Scientist: The target is a nucleotidyltransferase, possibly just one domain of it: MERLKLRYNDCRNAIKTLKIILDEKYSIIVRDATIQRFEYTFEAFWKFVKEFLREREGIVCNSPKKCFRELFSIGEVIGEKEATKLLEMVDDRNMTSHTYKEEVAQILFNWINGYYKLMEKTISKLDILMTI

The starting binder is a nanobody, with both chains numbered sequentially: QVQLVQSGGGLVQAGGSLRLSCAASVRLSDIRFMGWYRQAPGKQRELVADIKSSGRTFYADSGKGRFTISRDNAKNTVYLQMNRLKPEDTAVYYCHAIIGSDDVELAWGQGTQVTVSS

Predicted complex (target, then binder):
């Protein structure tokens, strides 16, 4: 319970910082900051999902992809389309170490707003389930 | 190495349409991102549109609402349909692909000229 609330707060704080930078005027500095904030928001998000599944469903998962598949399996939170997008997000997160290549940085940046919306929607649904 | 072979392009009057094609030497399902950049004379290369292996698409603002990217998995080919073309769309168009996630490989097509006359 205490750990789940801490993970939730960390995830909400990270999502907030990502939203702020997504609203900024484009520049290379803003792009690089957006990618960095996506990286740590992704980490906070999947660790919150992991803790939620452990605490509320008794499910253990030790990787982002396994946690997102398990989140789909419990129903009520995400459907198949959202699960597919979450799995794609894991692959894109893994590409962030290649952002020294301009094309990789630009492509990832263009997709991050959609991932922000996906994570925000998912945490909002989990928040509802936490209050029940 | 992934090879990308482009076709299409040419000269068209303003308001016209063109379709660009890009054939890959591997299955499109093995390509993370595939799409199009363009470069006008004296300008930096810019992303136009991109499509993921899942079929999800992204469009830069310059072509949004006018350009449509699509894929044909059977032909290992991605298409860019460009409608309501403007002189400002005049550029060399390059197909690109990003393969992998841990060991990223980039591939580029040879480029094709699109010229939109007023």
């Amino acid at each position: 319970m205490e750990r789940l609330k801490l993970r939730y707060n960390d995830c909400r704080n990270a999502i907030k910082t990502l939203k702020i930078i997504l609203d900024e005027k484009y520049s290379i500095i803003v792009r690089d900051a957006t990618i960095q904030r996506f990286e740590y928001t992704f980490e906070a998000f999947w660790k919150f999902v992991k803790e939620f599944l452990r605490e509320r469903e008794g499910i253990v998962c030790n990787s982002p992809k396994k946690c997102f598949r398990e989140l789909f399996s419990i129903g009520e939170v995400i459907g198949e389309k959202e699960a597919t997008k979450l799995l794609e997000m894991v692959d894109d997160r893994n590409m962030t170490s290649h952002t020294y290549k301009e094309e990789v940085a630009q492509i990832l940046f263009n997709w991050i707003n959609g991932y922000y919306k996906l994570m925000e929607k998912t945490i909002s649904k989990l928040d509802i389930l936490m209050t029940i | 190495q992934v090879q990308l072979v482009q076709s299409g392009g040419g000269l068209v009057q303003a308001g016209g349409s063109l379709r660009l094609s890009c054939a890959a030497s591997v299955r499109l399902s093995d390509i993370r991102f595939m799409g199009w950049y363009r470069q006008a004379p004296g300008k930096q290369r810019e992303l136009v549109a991109d499509i993921k292996s899942s079929g999800r698409t992204f469009y830069a603002d310059s072509g949004k609402g006018r350009f449509t990217i699509s894929r044909d998995n059977a032909k290992n080919t991605v298409y860019l349909q460009m409608n309501r073309l403007k002189p400002e769309d005049t550029a060399v168009y390059y197909c690109h692909a990003i393969i992998g996630s841990d060991d990223v490989e980039l591939a580029w097509g040879q480029g094709t000229q699109v010229t939109v006359s007023s």

Colleague: All the structures and binding outcomes here are computed, not measured.

Scientist: Does Arg32Trp+Phe58Leu make the binder bind better?

Colleague: No, predicted binding stays about the same. In CDR1, Trp32 still lies against the target's Asp91 and Met95, trading arginine's salt bridge to Asp92 for a hydrogen bond. In CDR2, Leu58 covers the target's Asn110 and Trp111, as phenylalanine does. The starting design stays.

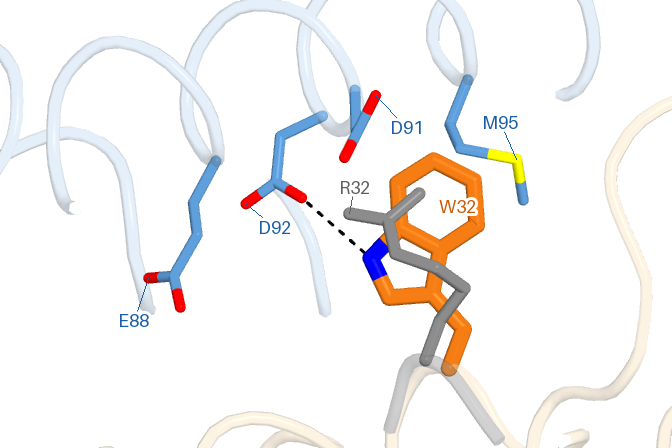
Arg32Trp near the target's Asp91, Asp92 and Met95, with the old side chain gray, the new one orange and target residues blue. These views use one predicted model apiece and draw its polar contacts as dashes; the text counts only contacts that most of the models share.

Scientist: What is the impact of Arg32Lys on binding strength?

Colleague: It is predicted to be essentially unaffected. Lysine keeps the charge but only grazes the target's Asp91, losing the Asp92 salt bridge and Met95 packing. That suggests arginine's contacts here are dispensable.

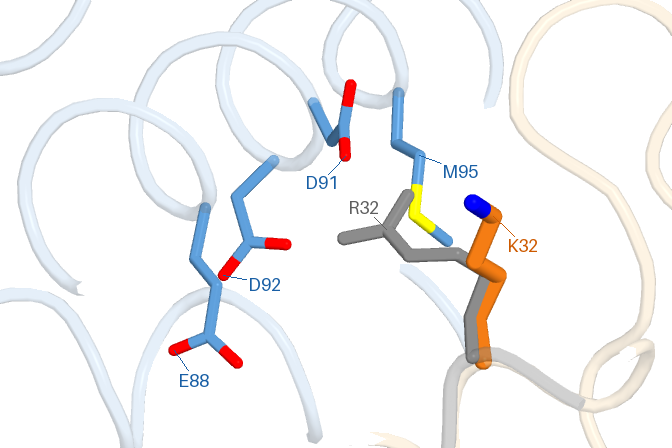
Arg32Lys beside the target's Glu88, Asp91, Asp92 and Met95.

Scientist: What is the effect of Ile98Arg+Val104Tyr?

Colleague: Negative, and strongly so in the prediction. In the starting CDR3, Ile98 rests on the target's Val104 and Ile107, while the binder's own Val104 meets the target's His98 and Lys101. The variant has no reliable docking pose. Charge on a hydrophobic patch or tyrosine's bulk could be responsible.

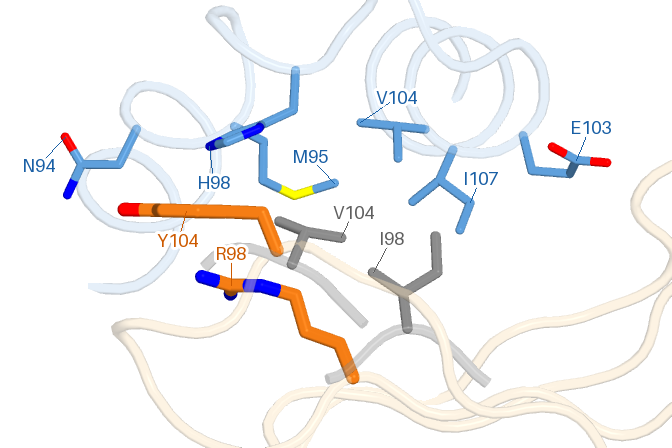
Ile98Arg+Val104Tyr among the target's Met95, His98, Val104 and Ile107.

Scientist: Would you rate Phe58Asp positive, negative or null for affinity?

Colleague: Negative, most likely, with a large predicted drop. Phe58 covers the target's Asn110 and Trp111, whereas aspartate makes no lasting contact. The binder's Leu106 also leaves the target's Glu103. A short, charged side chain is probably a poor partner for the tryptophan's broad ring.

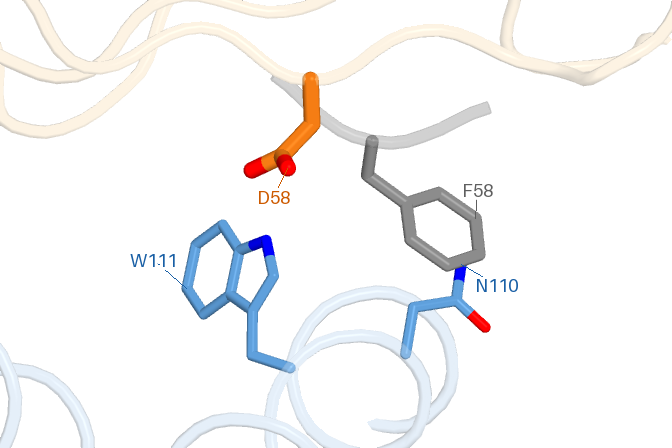
Phe58Asp next to the target's Asn110 and Trp111.

Scientist: What is the expected effect of Arg32Ser+Phe33Trp?

Colleague: It is expected to have little effect. Ser32 falls out of contact. Next door, Phe33 sits on the target's Met95, Ile107 and Trp111. Tryptophan gives up Trp111 but reaches the target's Val104 and Leu108 and hydrogen-bonds to Asp92. Gains and losses may cancel.

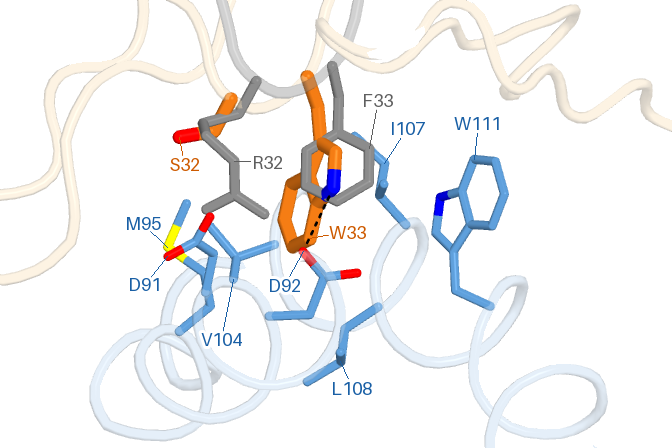
Arg32Ser+Phe33Trp with the target's Asp92, Met95, Ile107, Leu108 and Trp111.

Scientist: Following Phe58Tyr, how does the binder compare with the best design so far?

Colleague: It is predicted to bind comparably. The ring still covers the target's Asn110 and Trp111, and the hydroxyl finds no hydrogen-bond partner there. Taken with leucine and aspartate, this suggests position 58 mainly needs a sizeable nonpolar surface.

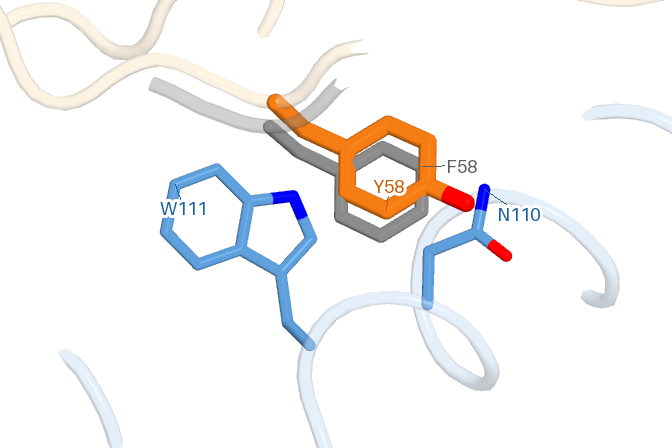
Phe58Tyr beside the target's Asn110 and Trp111.

Scientist: Does Asp102Gln improve binding?

Colleague: No, modelled binding hardly changes. This CDR3 residue hydrogen-bonds to the target's His98 through the backbone both before and after, which may be why removing the charge matters little.

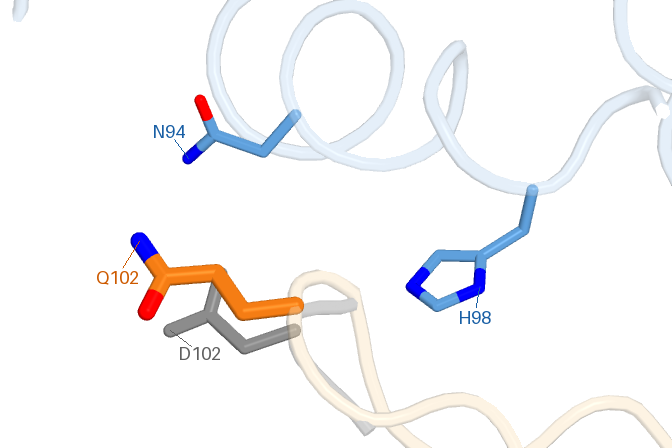
Asp102Gln near the target's Asn94 and His98.

Scientist: How does Arg32Asn+Ile98Glu affect binding strength?

Colleague: Predicted strength decreases sharply, and no dependable pose emerges. Arg32's contacts have looked expendable, so I suspect the glutamate, which replaces isoleucine against the target's hydrophobic Val104 and Ile107. This variant alone cannot separate the two replacements. We still keep the starting design.

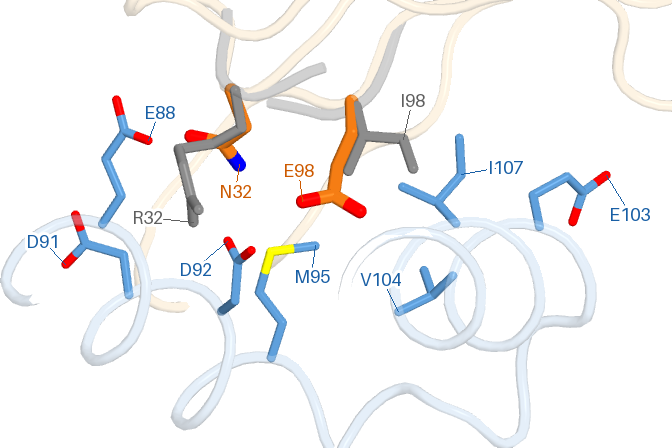
Arg32Asn+Ile98Glu laid onto the earlier design's pose, with the target's Asp92, Met95, Glu103, Val104 and Ile107.

Scientist: Briefly, what is the effect of Arg32Asn+Arg56Ser?

Colleague: Positive, by the prediction, so this becomes the best design so far. Asn32 touches only the target's Met95. In CDR2, Arg56 forms a salt bridge with the target's Glu88 but also presses against the like-charged Lys85. Serine leaves both and stays on Trp111, while the binder's Lys52 loses its hydrogen bond to the target's Tyr115. Relief of repulsion may outweigh those losses, though neither replacement can be credited alone.

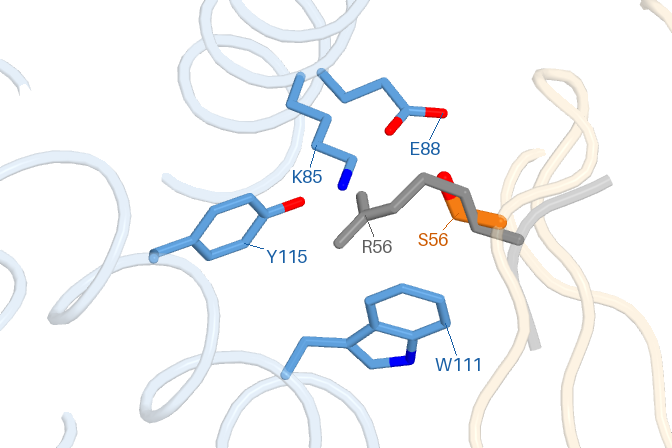
Arg56Ser with the target's Lys85, Glu88, Trp111 and Tyr115.

Scientist: Is Lys52Arg positive, negative or null for affinity?

Colleague: Null, most likely, in the model. This CDR2 lysine lies against the target's Glu88 and Trp111 and pairs with Asp92. Arginine keeps all that, adding a salt bridge to Glu88 and a hydrogen bond to Tyr115. Meanwhile the binder's Asn32 leaves Met95, and its Ser101 trades a backbone bond to the target's His98 for contact with Asp91. Lysine stays.

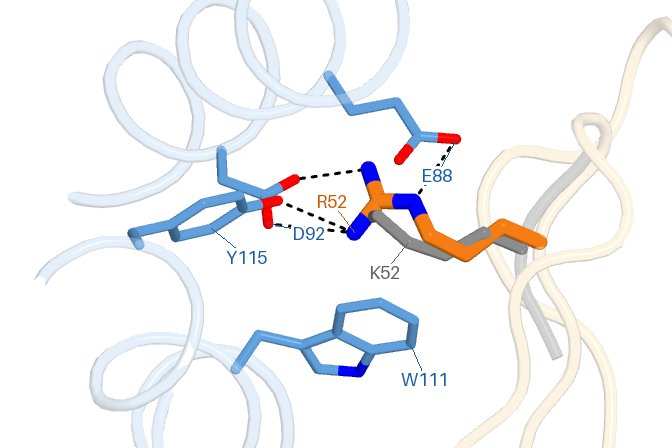
Lys52Arg among the target's Glu88, Asp92, Trp111 and Tyr115.

Scientist: What should I expect from Asn32Ile?

Colleague: It is expected to diminish binding, so we keep asparagine. Either side chain touches the target's Met95. The framework's Trp108 loses the target's Glu103, but the binder's Lys52 and Ser56 gain hydrogen bonds to Tyr115 and Glu88. The contacts don't clearly explain the decline.

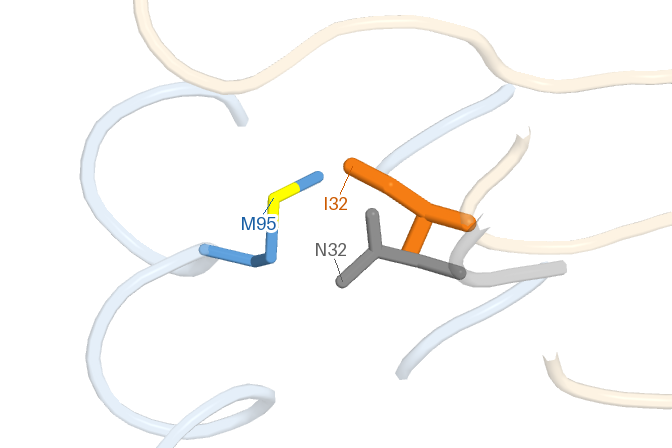
Asn32Ile beside the target's Met95.

Scientist: With Phe33His, how does the binder compare with the best design so far?

Colleague: It is predicted to bind better, and we carry it forward. Histidine keeps phenylalanine's packing on the target's Met95, Ile107 and Trp111, and turns a simple touch on Asp92 into a hydrogen bond. A compact ring with polar nitrogens plausibly suits this boundary between hydrophobic and acidic surface. The binder's Leu106 also gains contact with the target's Lys101.

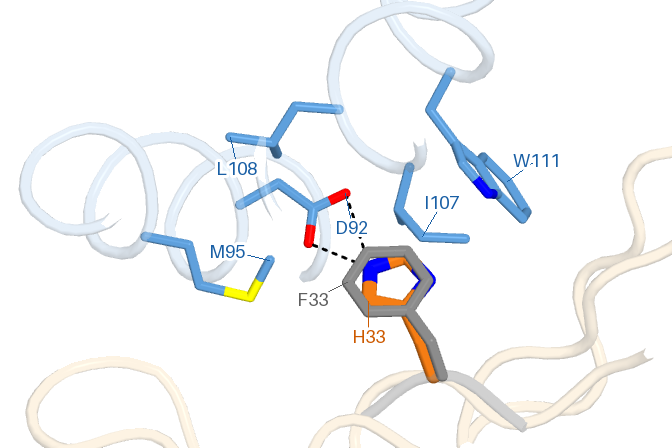
Phe33His with the target's Asp92, Met95, Ile107, Leu108 and Trp111.

Scientist: Does Asp50Asn+Asp103Glu strengthen binding?

Colleague: No, computed binding is about level, so neither is kept. In CDR2, Asn50 preserves aspartate's hydrogen bond and packing with the target's Trp111, though it loses Ile107. That bond apparently needs no charge. In CDR3, position 103 only brushes the target's His98 either way.

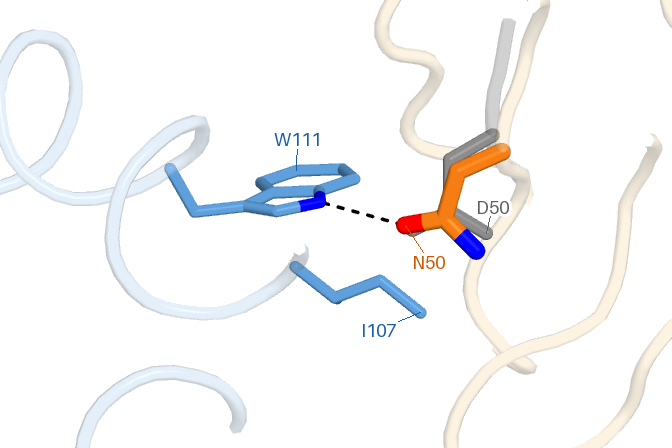
Asp50Asn near the target's Ile107 and Trp111.

Scientist: What is the impact of His33Tyr+Lys52Tyr?

Colleague: Predicted binding strength falls steeply, leaving no trustworthy pose. The pair replaces both His33, which hydrogen-bonds to the target's Asp92, and Lys52, which forms a salt bridge with it. Lost charge pairing or crowding by the larger rings could explain it, but I can't single out either replacement.

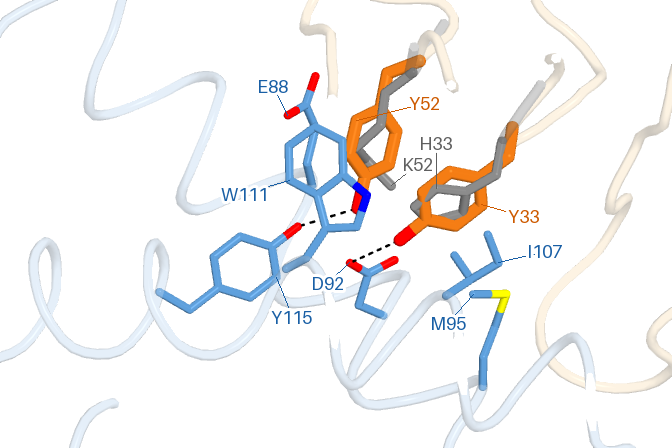
His33Tyr+Lys52Tyr among the target's Glu88, Asp92, Met95, Trp111 and Tyr115.

Scientist: What is the effect of Lys52Arg now that His33 is present?

Colleague: Positive, according to the prediction, so it is kept. Arginine retains the salt bridge to the target's Asp92 and the packing on Glu88 and Trp111, and adds a hydrogen bond to Tyr115. The binder's Val104 also takes over from Ile98 in touching the target's Met95. The Tyr115 bond forms in the Phe33 variant too, without benefit, so it can't be the whole explanation. The gain seems to depend on having histidine at 33.

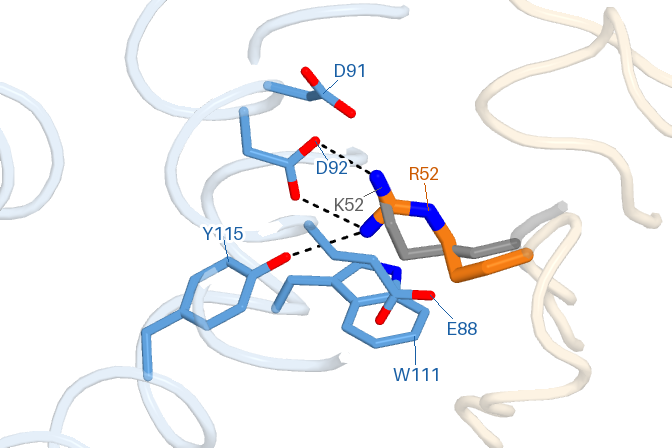
Lys52Arg with the target's Glu88, Asp91, Asp92, Trp111 and Tyr115.

Scientist: Which design is best overall?

Colleague: The one carrying Arg32Asn+Phe33His+Lys52Arg+Arg56Ser, which has a confidently modelled interface and is predicted to bind far better than the start: QVQLVQSGGGLVQAGGSLRLSCAASVRLSDINHMGWYRQAPGKQRELVADIRSSGSTFYADSGKGRFTISRDNAKNTVYLQMNRLKPEDTAVYYCHAIIGSDDVELAWGQGTQVTVSS

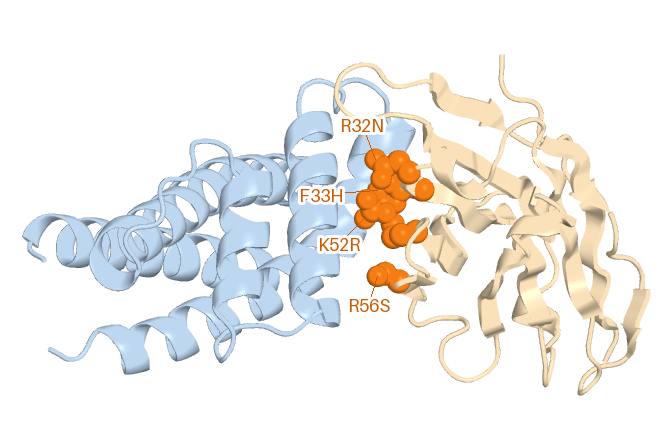
The final complex, with the target pale blue, the binder pale orange and the side chains that differ from the start as orange spheres.

Scientist: So what does this target want from a binder?

Colleague: The predictions favor covering its helical patch of Met95, Val104, Ile107 and Trp111 while supplying polar partners along the edge. On the binder, that means a compact, hydrogen-bonding ring at 33 and a positive side chain at 52, both engaging the target's Asp92. Histidine with arginine fares best. Position 58 suits phenylalanine or tyrosine, and perhaps leucine, while 98 appears to need something hydrophobic like isoleucine.

Small polar residues at 32 and 56 are favored as a pair, with Ser56 hydrogen-bonding to the target's Glu88 in the final model. Asp50 or asparagine can hydrogen-bond to the target's Trp111. The binder's Val104, Leu106 and Trp108 cover the edge around the target's His98, Lys101 and Glu103, while binder positions 102 and 103 seem tolerant of similar polar residues.

The predictions argue against aspartate at 58, isoleucine at 32 and tyrosines at 33 and 52 together. Charge at 98 and a positive residue beside the target's Lys85 also look best avoided, though that evidence comes only from paired replacements.